The target is Immunity protein 50, or possibly one domain of it. Its binding site brings together a helix, an exposed strand edge and neighbouring loops, and the binder is an 83-residue miniprotein. All structures and outcomes here are model predictions, and none has been tested in an experiment.

Target sequence: MNYWNEIHGSKLFNMVFSRNVPIGEIKLFTLNIDNNLSTLTLAFDIREIPDTPPKKWESIEYNACRIGITCSEVTNLTTSNLPTRETLQLSIKNFESGHSVCIASETSEIKFITSSLMIKRI

Starting binder: HNYTKIKIKLKFSNKDSFEILKSAIGDRVALVDDTVSYEGILYAVDKDDNGYVDGVALLTDEGLLLLFVEDFDSDDVDLYVEN

A model of the two together, with the target as the first chain:
């Protein structure tokens, strides 16, 4: 999986970004785990600017899009040195039965398997 | 301030809500239910295959925020629109 545009629930994202936006750098705000539902929710910023901003906001400089993903049926969750303020690299690999998610820097790592993921707000 | 807020009651389960929100694209808005409030410049509005509102994109002070109908606690939401 190479682009945010390919994720379930990306219709609204695709209205904002007319180009394919590669999955990569994030700044993570929230890692939320619901043990009862076996779900994991991530909230983060990506450093992307919408293609055509409305004129009313041209005077406001911003350089981030805040999005979230909800991951279902999460297994094999491991963490090493939970990140607090650093830029992380997110990668998602597709398998027949799910997805492998890795969020890492030189010092921190979050990894898990999920059966499905979708774009959602936190 | 030298602006006027217009308050409109929406139901996400009412197809008219999509057209009302669409007409506010480009304006500063607030979407408020009993427990949550989201505000920013309304960038985009999405609808499902049946014509009901599915989500909105808001430009907030913290960046662009994607909101889905499931992020609200109620089908009933107040829309405030600034001129």
């Amino acid at each position: 999986m190479n682009y945010w545009n390919e994720i379930h629930g990306s219709k609204l994202f695709n209205m904002v970004f007319s180009r394919n936006v590669p999955i990569g750098e994030i700044k993570l705000f929230t890692l939320n785990i619901d043990n009862n539902l076996s779900t994991l929710t991530l909230a983060f910023d990506i450093r992307e600017i919408p293609d055509t901003p409305p004129k009313k906001w041209e005077s406001i400089e911003y350089n981030a899009c805040r999005i979230g993903i909800t991951c279902s049926e999460v297994t094999n969750l491991t963490t090493s040195n939970l990140p607090t303020r650093e830029t992380l690299q997110l990668s998602i690999k597709n398998f027949e039965s799910g997805h492998s998610v890795c969020i890492a820097s030189e010092t921190s790592e979050i990894k898990f398997i999920t059966s499905s993921l979708m774009i959602k707000r936190i | 301030h030298n602006y006027t807020k217009i308050k409109i009651k929406l139901k996400f389960s009412n197809k008219d809500s999509f057209e009302i929100l669409k007409s506010a694209i480009g304006d500063r808005v607030a979407l408020v239910d009993d427990t949550v409030s989201y505000e920013g410049i309304l960038y985009a509005v999405d609808k499902d295959d049946n014509g009901y509102v599915d989500g909105v994109a808001l430009l907030t002070d913290e960046g662009l925020l994607l909101l889905f109908v499931e992020d609200f606690d109620s089908d009933d939401v107040d829309l405030y629109v600034e001129n």

Each candidate is made from the best design so far, the incumbent, and compared with it. The starting binder is the first incumbent.

The first candidate changes Leu64 to Ile in the binder's fifth strand. Leu64 rests against target Val16, Pro50 and Cys65, and its backbone hydrogen-bonds with target Ala64 and Arg66. Relative to the incumbent, the edit strengthens the predicted association, and it is carried forward. Ile64 keeps those contacts and adds target Phe17, although binder Glu62 loses its salt bridge to Arg66. Isoleucine branches close to the backbone, which may suit both the strand and this nonpolar pocket.

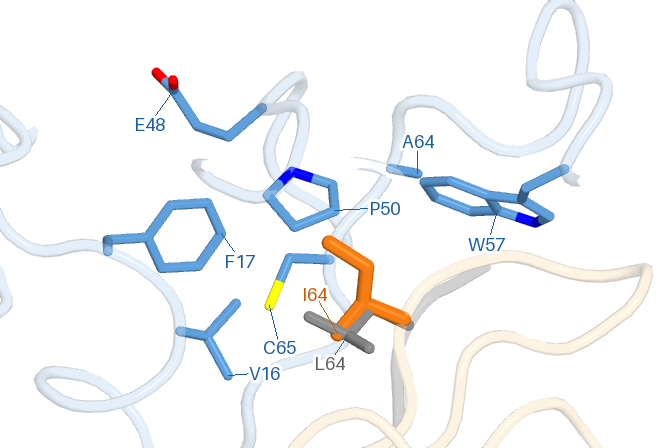
Leu64 to Ile near target Val16, Phe17, Pro50 and Cys65, with the old side chain gray, the new one orange and target residues blue. Throughout, dashed lines are the polar contacts of just the one model drawn; the text counts only contacts that most of the models share.

The next candidate pairs Tyr43 to Thr with Gly55 to Ile. Tyr43, in the third strand, lies against target Val16 and Pro50 and hydrogen-bonds to Thr52, while Gly55 grazes target Leu12. Set against the incumbent, its predicted binding is far inferior. No reliable complex emerges. Threonine probably cannot span the ring's contacts, and isoleucine may crowd the glycine's space.

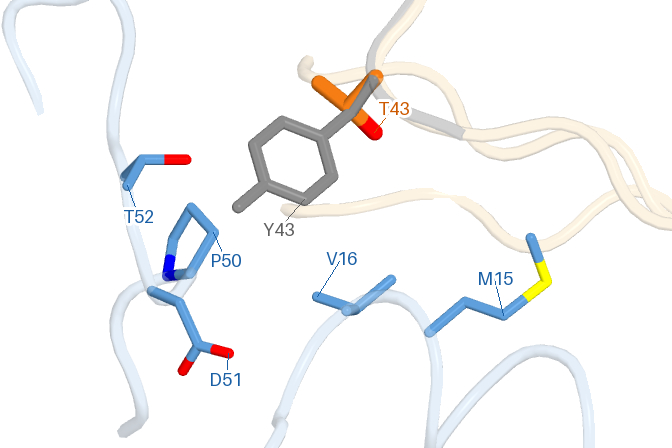
Tyr43 to Thr, overlaid on the incumbent's pose, with target Val16, Pro50 and Thr52.

Gly63 to Ile and Leu66 to His both alter the fifth strand. Gly63 skims target Trp57, Tyr62 and Ala64, and Leu66 sits against target Leu12 and Phe13. With these edits, the modelled interaction is severely undermined. The binder finds no convincing placement, perhaps because histidine is too polar for that patch or isoleucine too bulky.

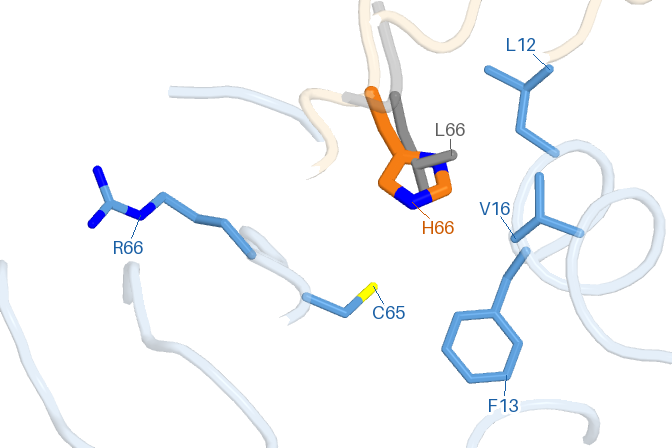
Leu66 to His beside target Leu12, Phe13 and Val16.

Another candidate combines Glu62 to Arg, Ile64 to Leu and Asp71 to Asn. Glu62, in a loop, lightly touches target Tyr62 and Arg66, Ile64 occupies its pocket, and Asp71 brushes target Ile122. The variant is predicted to be strongly affinity-lowering. Leu64 keeps the same neighbours, including Phe17, so that contact alone cannot explain isoleucine's earlier advantage. Asn71 hydrogen-bonds to the backbone of target Arg121, but Arg62 lands near target Arg66, where repulsion is a plausible cost.

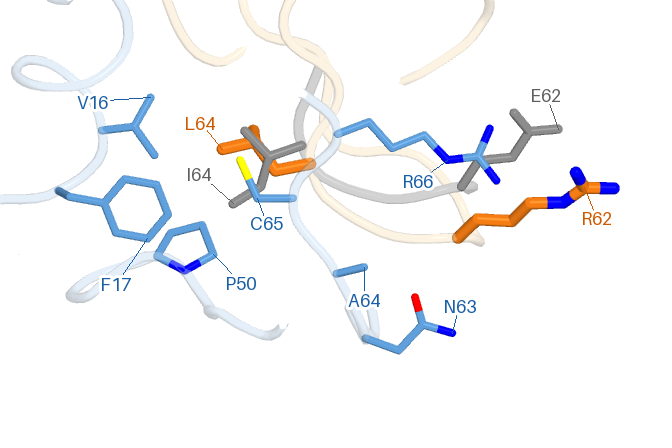
Ile64 to Leu and Glu62 to Arg, with target Val16, Phe17, Pro50 and Arg66.

Now come Val45 to Gly, Glu62 to Gln and Phe68 to Ile. Val45 grazes target Met15, Glu62 skims target Tyr62 and Arg66, and Phe68, in the fifth strand, contacts target Leu12, Lys120 and Arg121. Were the binder to adopt these edits, a large loss of binding would be expected. The model cannot settle on a complex. Losing the ring may leave a gap, and glycine may loosen the third strand.

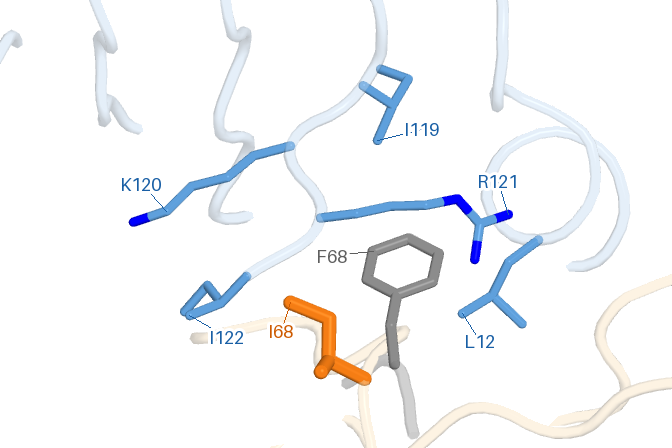
Phe68 to Ile, overlaid on the incumbent's pose, with target Leu12, Lys120 and Arg121.

Lys15 to Pro is tried with Ile64 to Leu. Lys15, in the binder's helix, has no lasting target contact, whereas Ile64 sits in the Val16 and Phe17 pocket. Relative to the incumbent, the pair weakens the predicted association. Pro15 stays clear of the target and Leu64 keeps the pocket contacts, though binder Ala44 slips off target Met15. The result fits a preference for isoleucine, but proline could also disturb the helix.

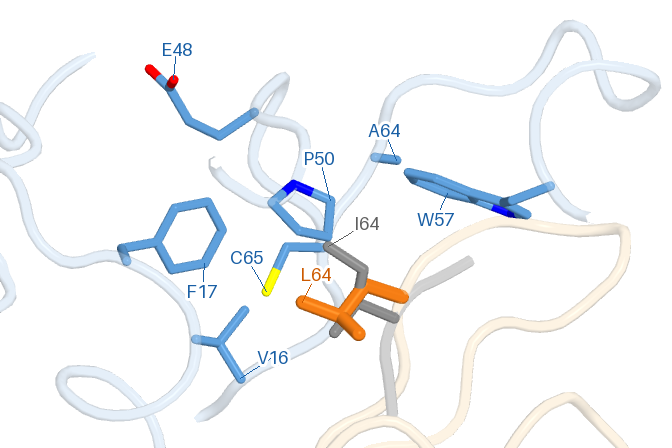
Ile64 to Leu among target Val16, Phe17, Pro50 and Cys65.

The following candidate makes Asp46 to Met, Glu62 to Tyr and Asp76 to Glu. Asp46, in the third strand, touches target Met15 and forms a salt bridge with target Lys11. Glu62 skims target Tyr62 and Arg66, and Asp76 has no regular partner. Its computed binding proves superior, and it becomes the incumbent. Met46 trades the salt bridge for packing across Lys11, Leu12 and Met15, binder Tyr62 leans on target Tyr62, and Glu76 stays free. Binder Tyr38 also gains a hydrogen bond to target Arg121. Extra nonpolar contact probably helps, though no single edit can take the credit.

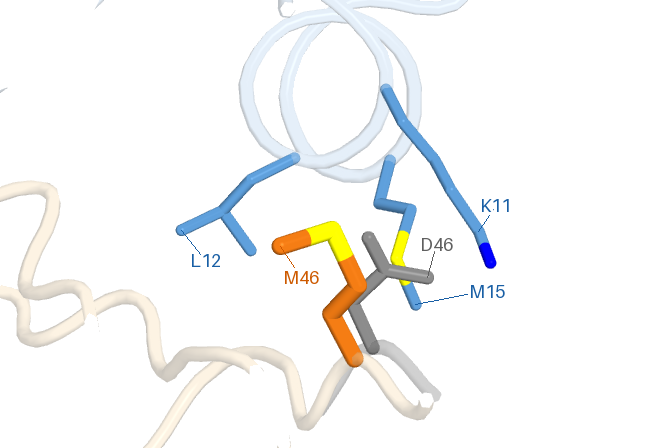
Asp46 to Met with target Lys11, Leu12 and Met15.

Asp27 to Glu, Ala57 to Asn and Thr60 to Val come together. Asp27 forms a salt bridge with target Lys56. In the fourth strand, Ala57 grazes target Leu12 and Val16, and Thr60's backbone hydrogen-bonds to target Trp57. These edits greatly undermine the modelled interaction, leaving no dependable pose. One possible cause is asparagine's polar amide beside two nonpolar residues.

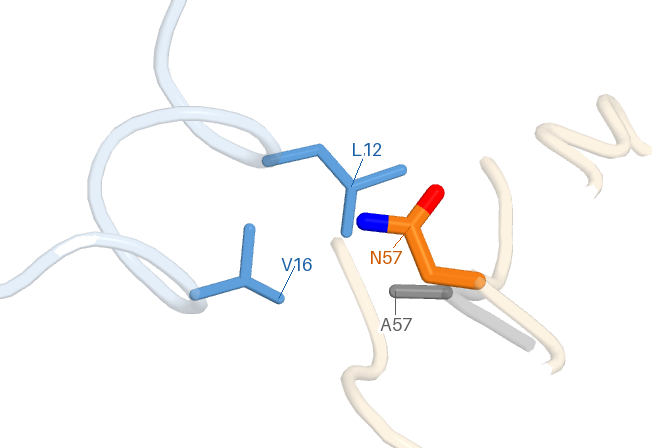
Ala57 to Asn near target Leu12 and Val16.

Ile64 to Asn is tried alone. In this incumbent, Ile64 contacts target Val16, Phe17, Ile49, Pro50 and Cys65. The variant is computed to be sharply affinity-lowering. No credible complex forms, and here one edit is responsible. Burying an amide in this oily pocket likely strips away its water without offering replacement hydrogen bonds.

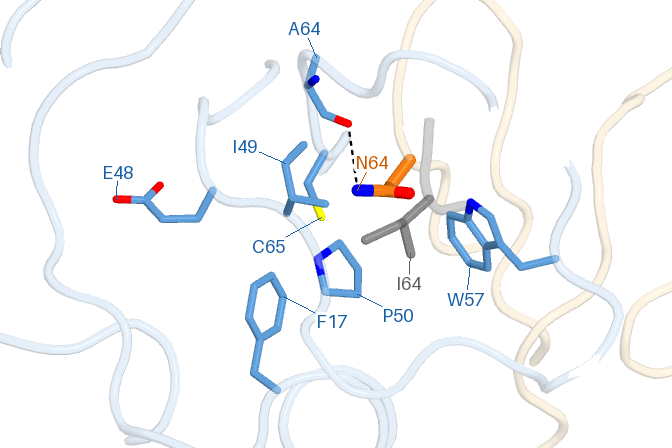
Ile64 to Asn among target Phe17, Ile49, Pro50 and Cys65.

Next are Ala44 to Arg, Tyr62 to Phe and Glu70 to Trp. Ala44 lies against target Met15, binder Tyr62 meets target Tyr62, and Glu70, in a loop, brushes target Lys120. Adopting them would bring a steep loss of predicted binding. The binder's placement becomes uncertain. Arginine or tryptophan may be too large, and the missing hydroxyl cannot be judged separately.

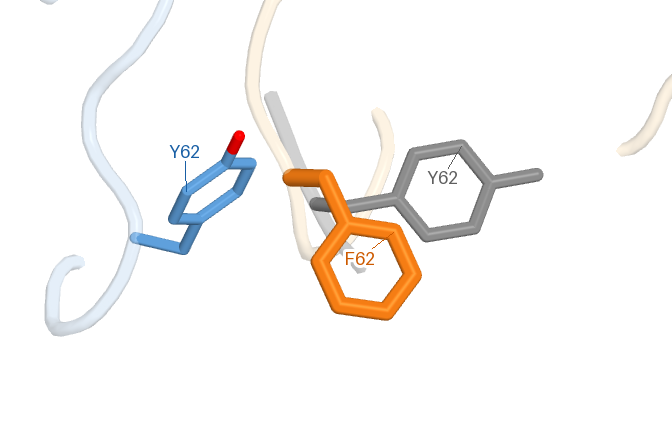
Binder Tyr62 to Phe, overlaid on the incumbent's pose, beside target Tyr62.

Asp27 to Thr and Tyr38 to Arg change two polar contacts, Asp27's salt bridge to target Lys56 and Tyr38's hydrogen bond to target Arg121. Relative to the incumbent, they weaken the predicted association. Thr27 loses touch with the target, Arg38 sits near the like-charged Arg121, and binder Ile41 leaves target Trp57. Both edits plausibly worsen the match to a positively charged rim.

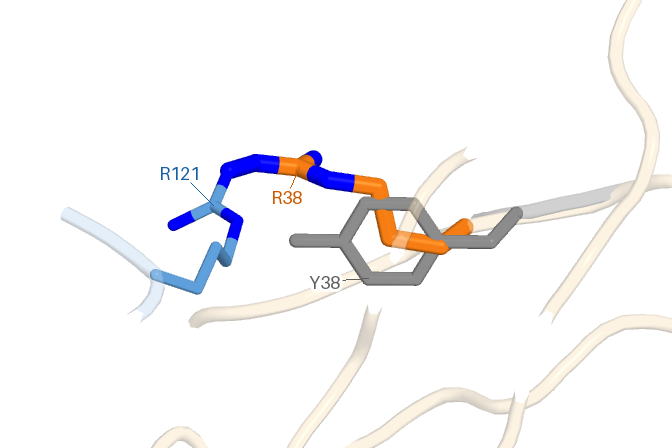
Tyr38 to Arg beside target Arg121.

Met46 to Thr alters the residue lying across target Lys11, Leu12 and Met15. Against the incumbent, its computed binding is much inferior. Thr46 touches the same residues, and small gains and losses elsewhere offer no clear explanation. Methionine's long, flexible side chain may cover this helix more fully.

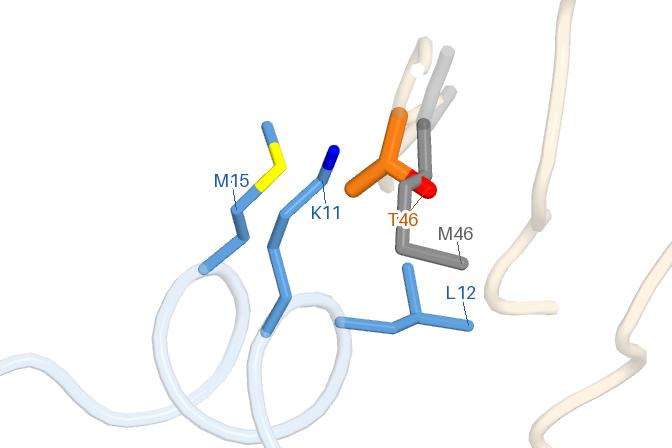
Met46 to Thr with target Lys11, Leu12 and Met15.

Val56 to Ile accompanies Leu66 to Val. Val56 grazes target Leu12, and Leu66 contacts target Leu12, Phe13 and Cys65. Through these edits, the modelled interaction is badly undermined, and no trustworthy pose remains. Both replacements are nonpolar, so shape is the likelier problem, with valine perhaps too short or isoleucine too large.

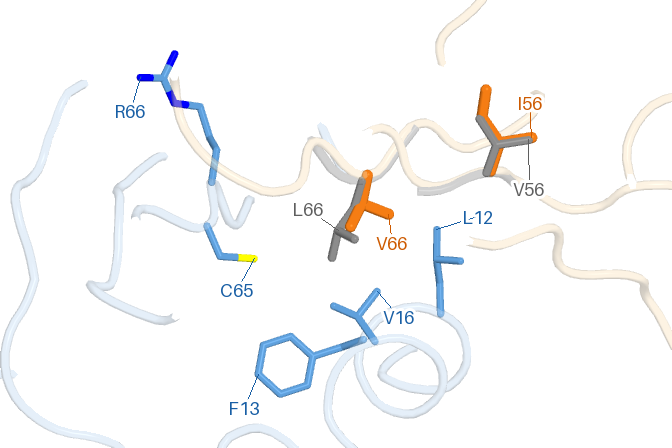
Leu66 to Val and Val56 to Ile, overlaid on the incumbent's pose, with target Leu12, Phe13 and Cys65.

Asp16 to Glu is paired with Asp71 to Trp. Asp16, in the binder's helix, has no persistent target contact, while Asp71 now forms a salt bridge with target Arg121. The variant is predicted to be affinity-enhancing and becomes the incumbent. Glu16 stays clear, and Trp71 hydrogen-bonds to Arg121's backbone. Binder Tyr38 loses its bond to that arginine, but binder Asp54 and Glu70 both form salt bridges with it. This rearrangement may explain the gain, though neither edit is tested alone.

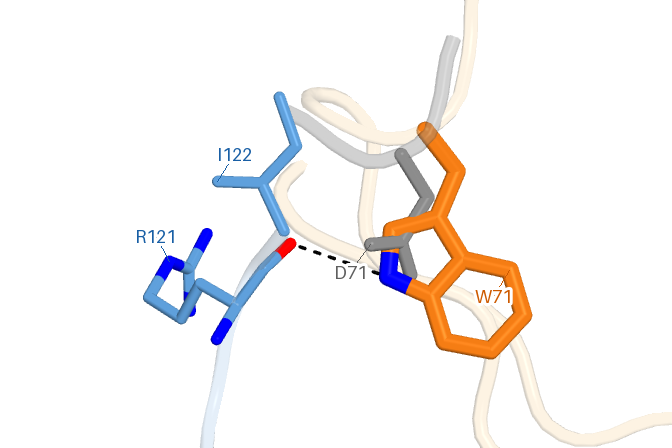
Asp71 to Trp beside target Arg121 and Ile122.

Ile41 to Lys comes with Glu70 to Gln. Ile41, in the third strand, rests on target Lys56 and Trp57, and Glu70 pairs with target Arg121. Were the binder to take these on, predicted binding would fall heavily. No well-defined complex results. Lysine would bring a like charge toward Lys56, and glutamine cannot form a salt bridge, so either could contribute.

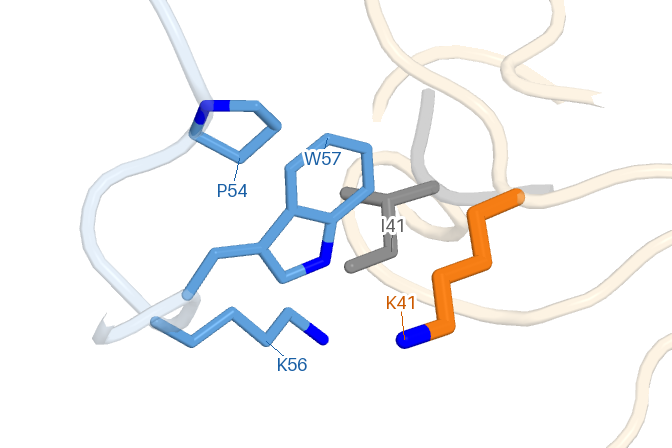
Ile41 to Lys near target Pro54, Lys56 and Trp57.

Gly26 to Asn is combined with Phe68 to Leu. Gly26 skims target Lys56, and Phe68 contacts target Leu12, Ile119 and Arg121. Relative to the incumbent, the edits greatly weaken the predicted association. The pose is again unresolved. As with isoleucine earlier, leucine may not replace the ring's broad surface, although Asn26 could also be responsible.

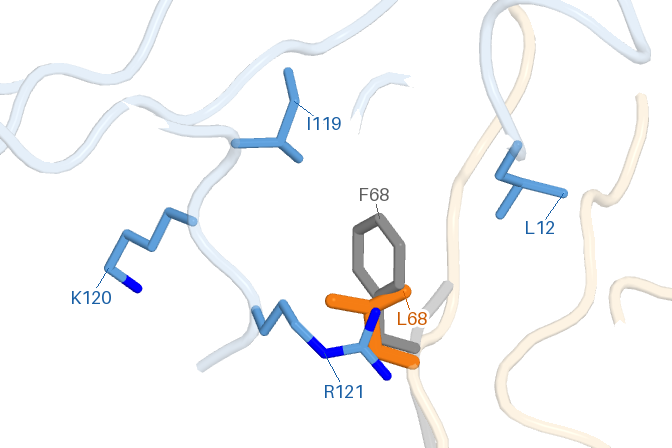
Phe68 to Leu, overlaid on the incumbent's pose, with target Leu12, Ile119 and Arg121.

The best design overall carries Asp16 to Glu, Asp46 to Met, Glu62 to Tyr, Leu64 to Ile, Asp71 to Trp and Asp76 to Glu. It is predicted to bind far better than the starting binder, with a confidently modelled interface.

Final binder: HNYTKIKIKLKFSNKESFEILKSAIGDRVALVDDTVSYEGILYAVMKDDNGYVDGVALLTDYGILLLFVEWFDSDEVDLYVEN

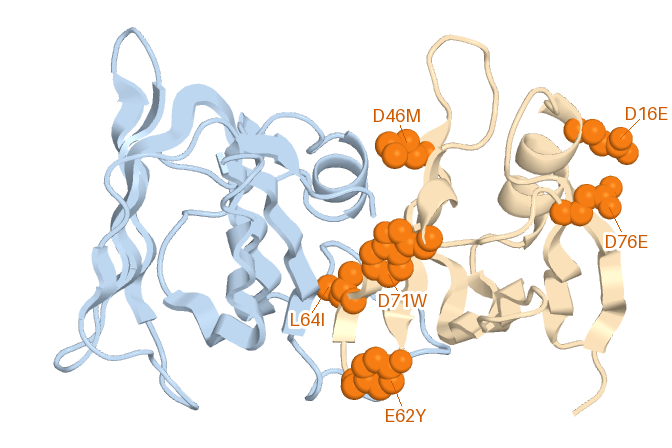
The whole final complex, with the target pale blue, the binder pale orange and side chains that differ from the start as orange spheres.

The predictions favor a binder strand paired with the backbone of target Ala64 and Arg66, supported by closely fitted nonpolar side chains. Single edits give the firmest evidence: isoleucine at binder position 64 for the pocket around target Val16, Phe17 and Pro50, and methionine over threonine at 46 for target Lys11, Leu12 and Met15. Combined edits suggest keeping binder Tyr43 by target Pro50 and Thr52, Ile41 on target Trp57, and Leu66 and Phe68 around target Leu12. At the rim, the predictions favor acidic partners, with binder Asp27 facing target Lys56, and Asp54 and Glu70 facing target Arg121. They disfavor polar groups in the nonpolar core, smaller replacements for its packing residues, and positive charges near target Lys56, Arg66 or Arg121.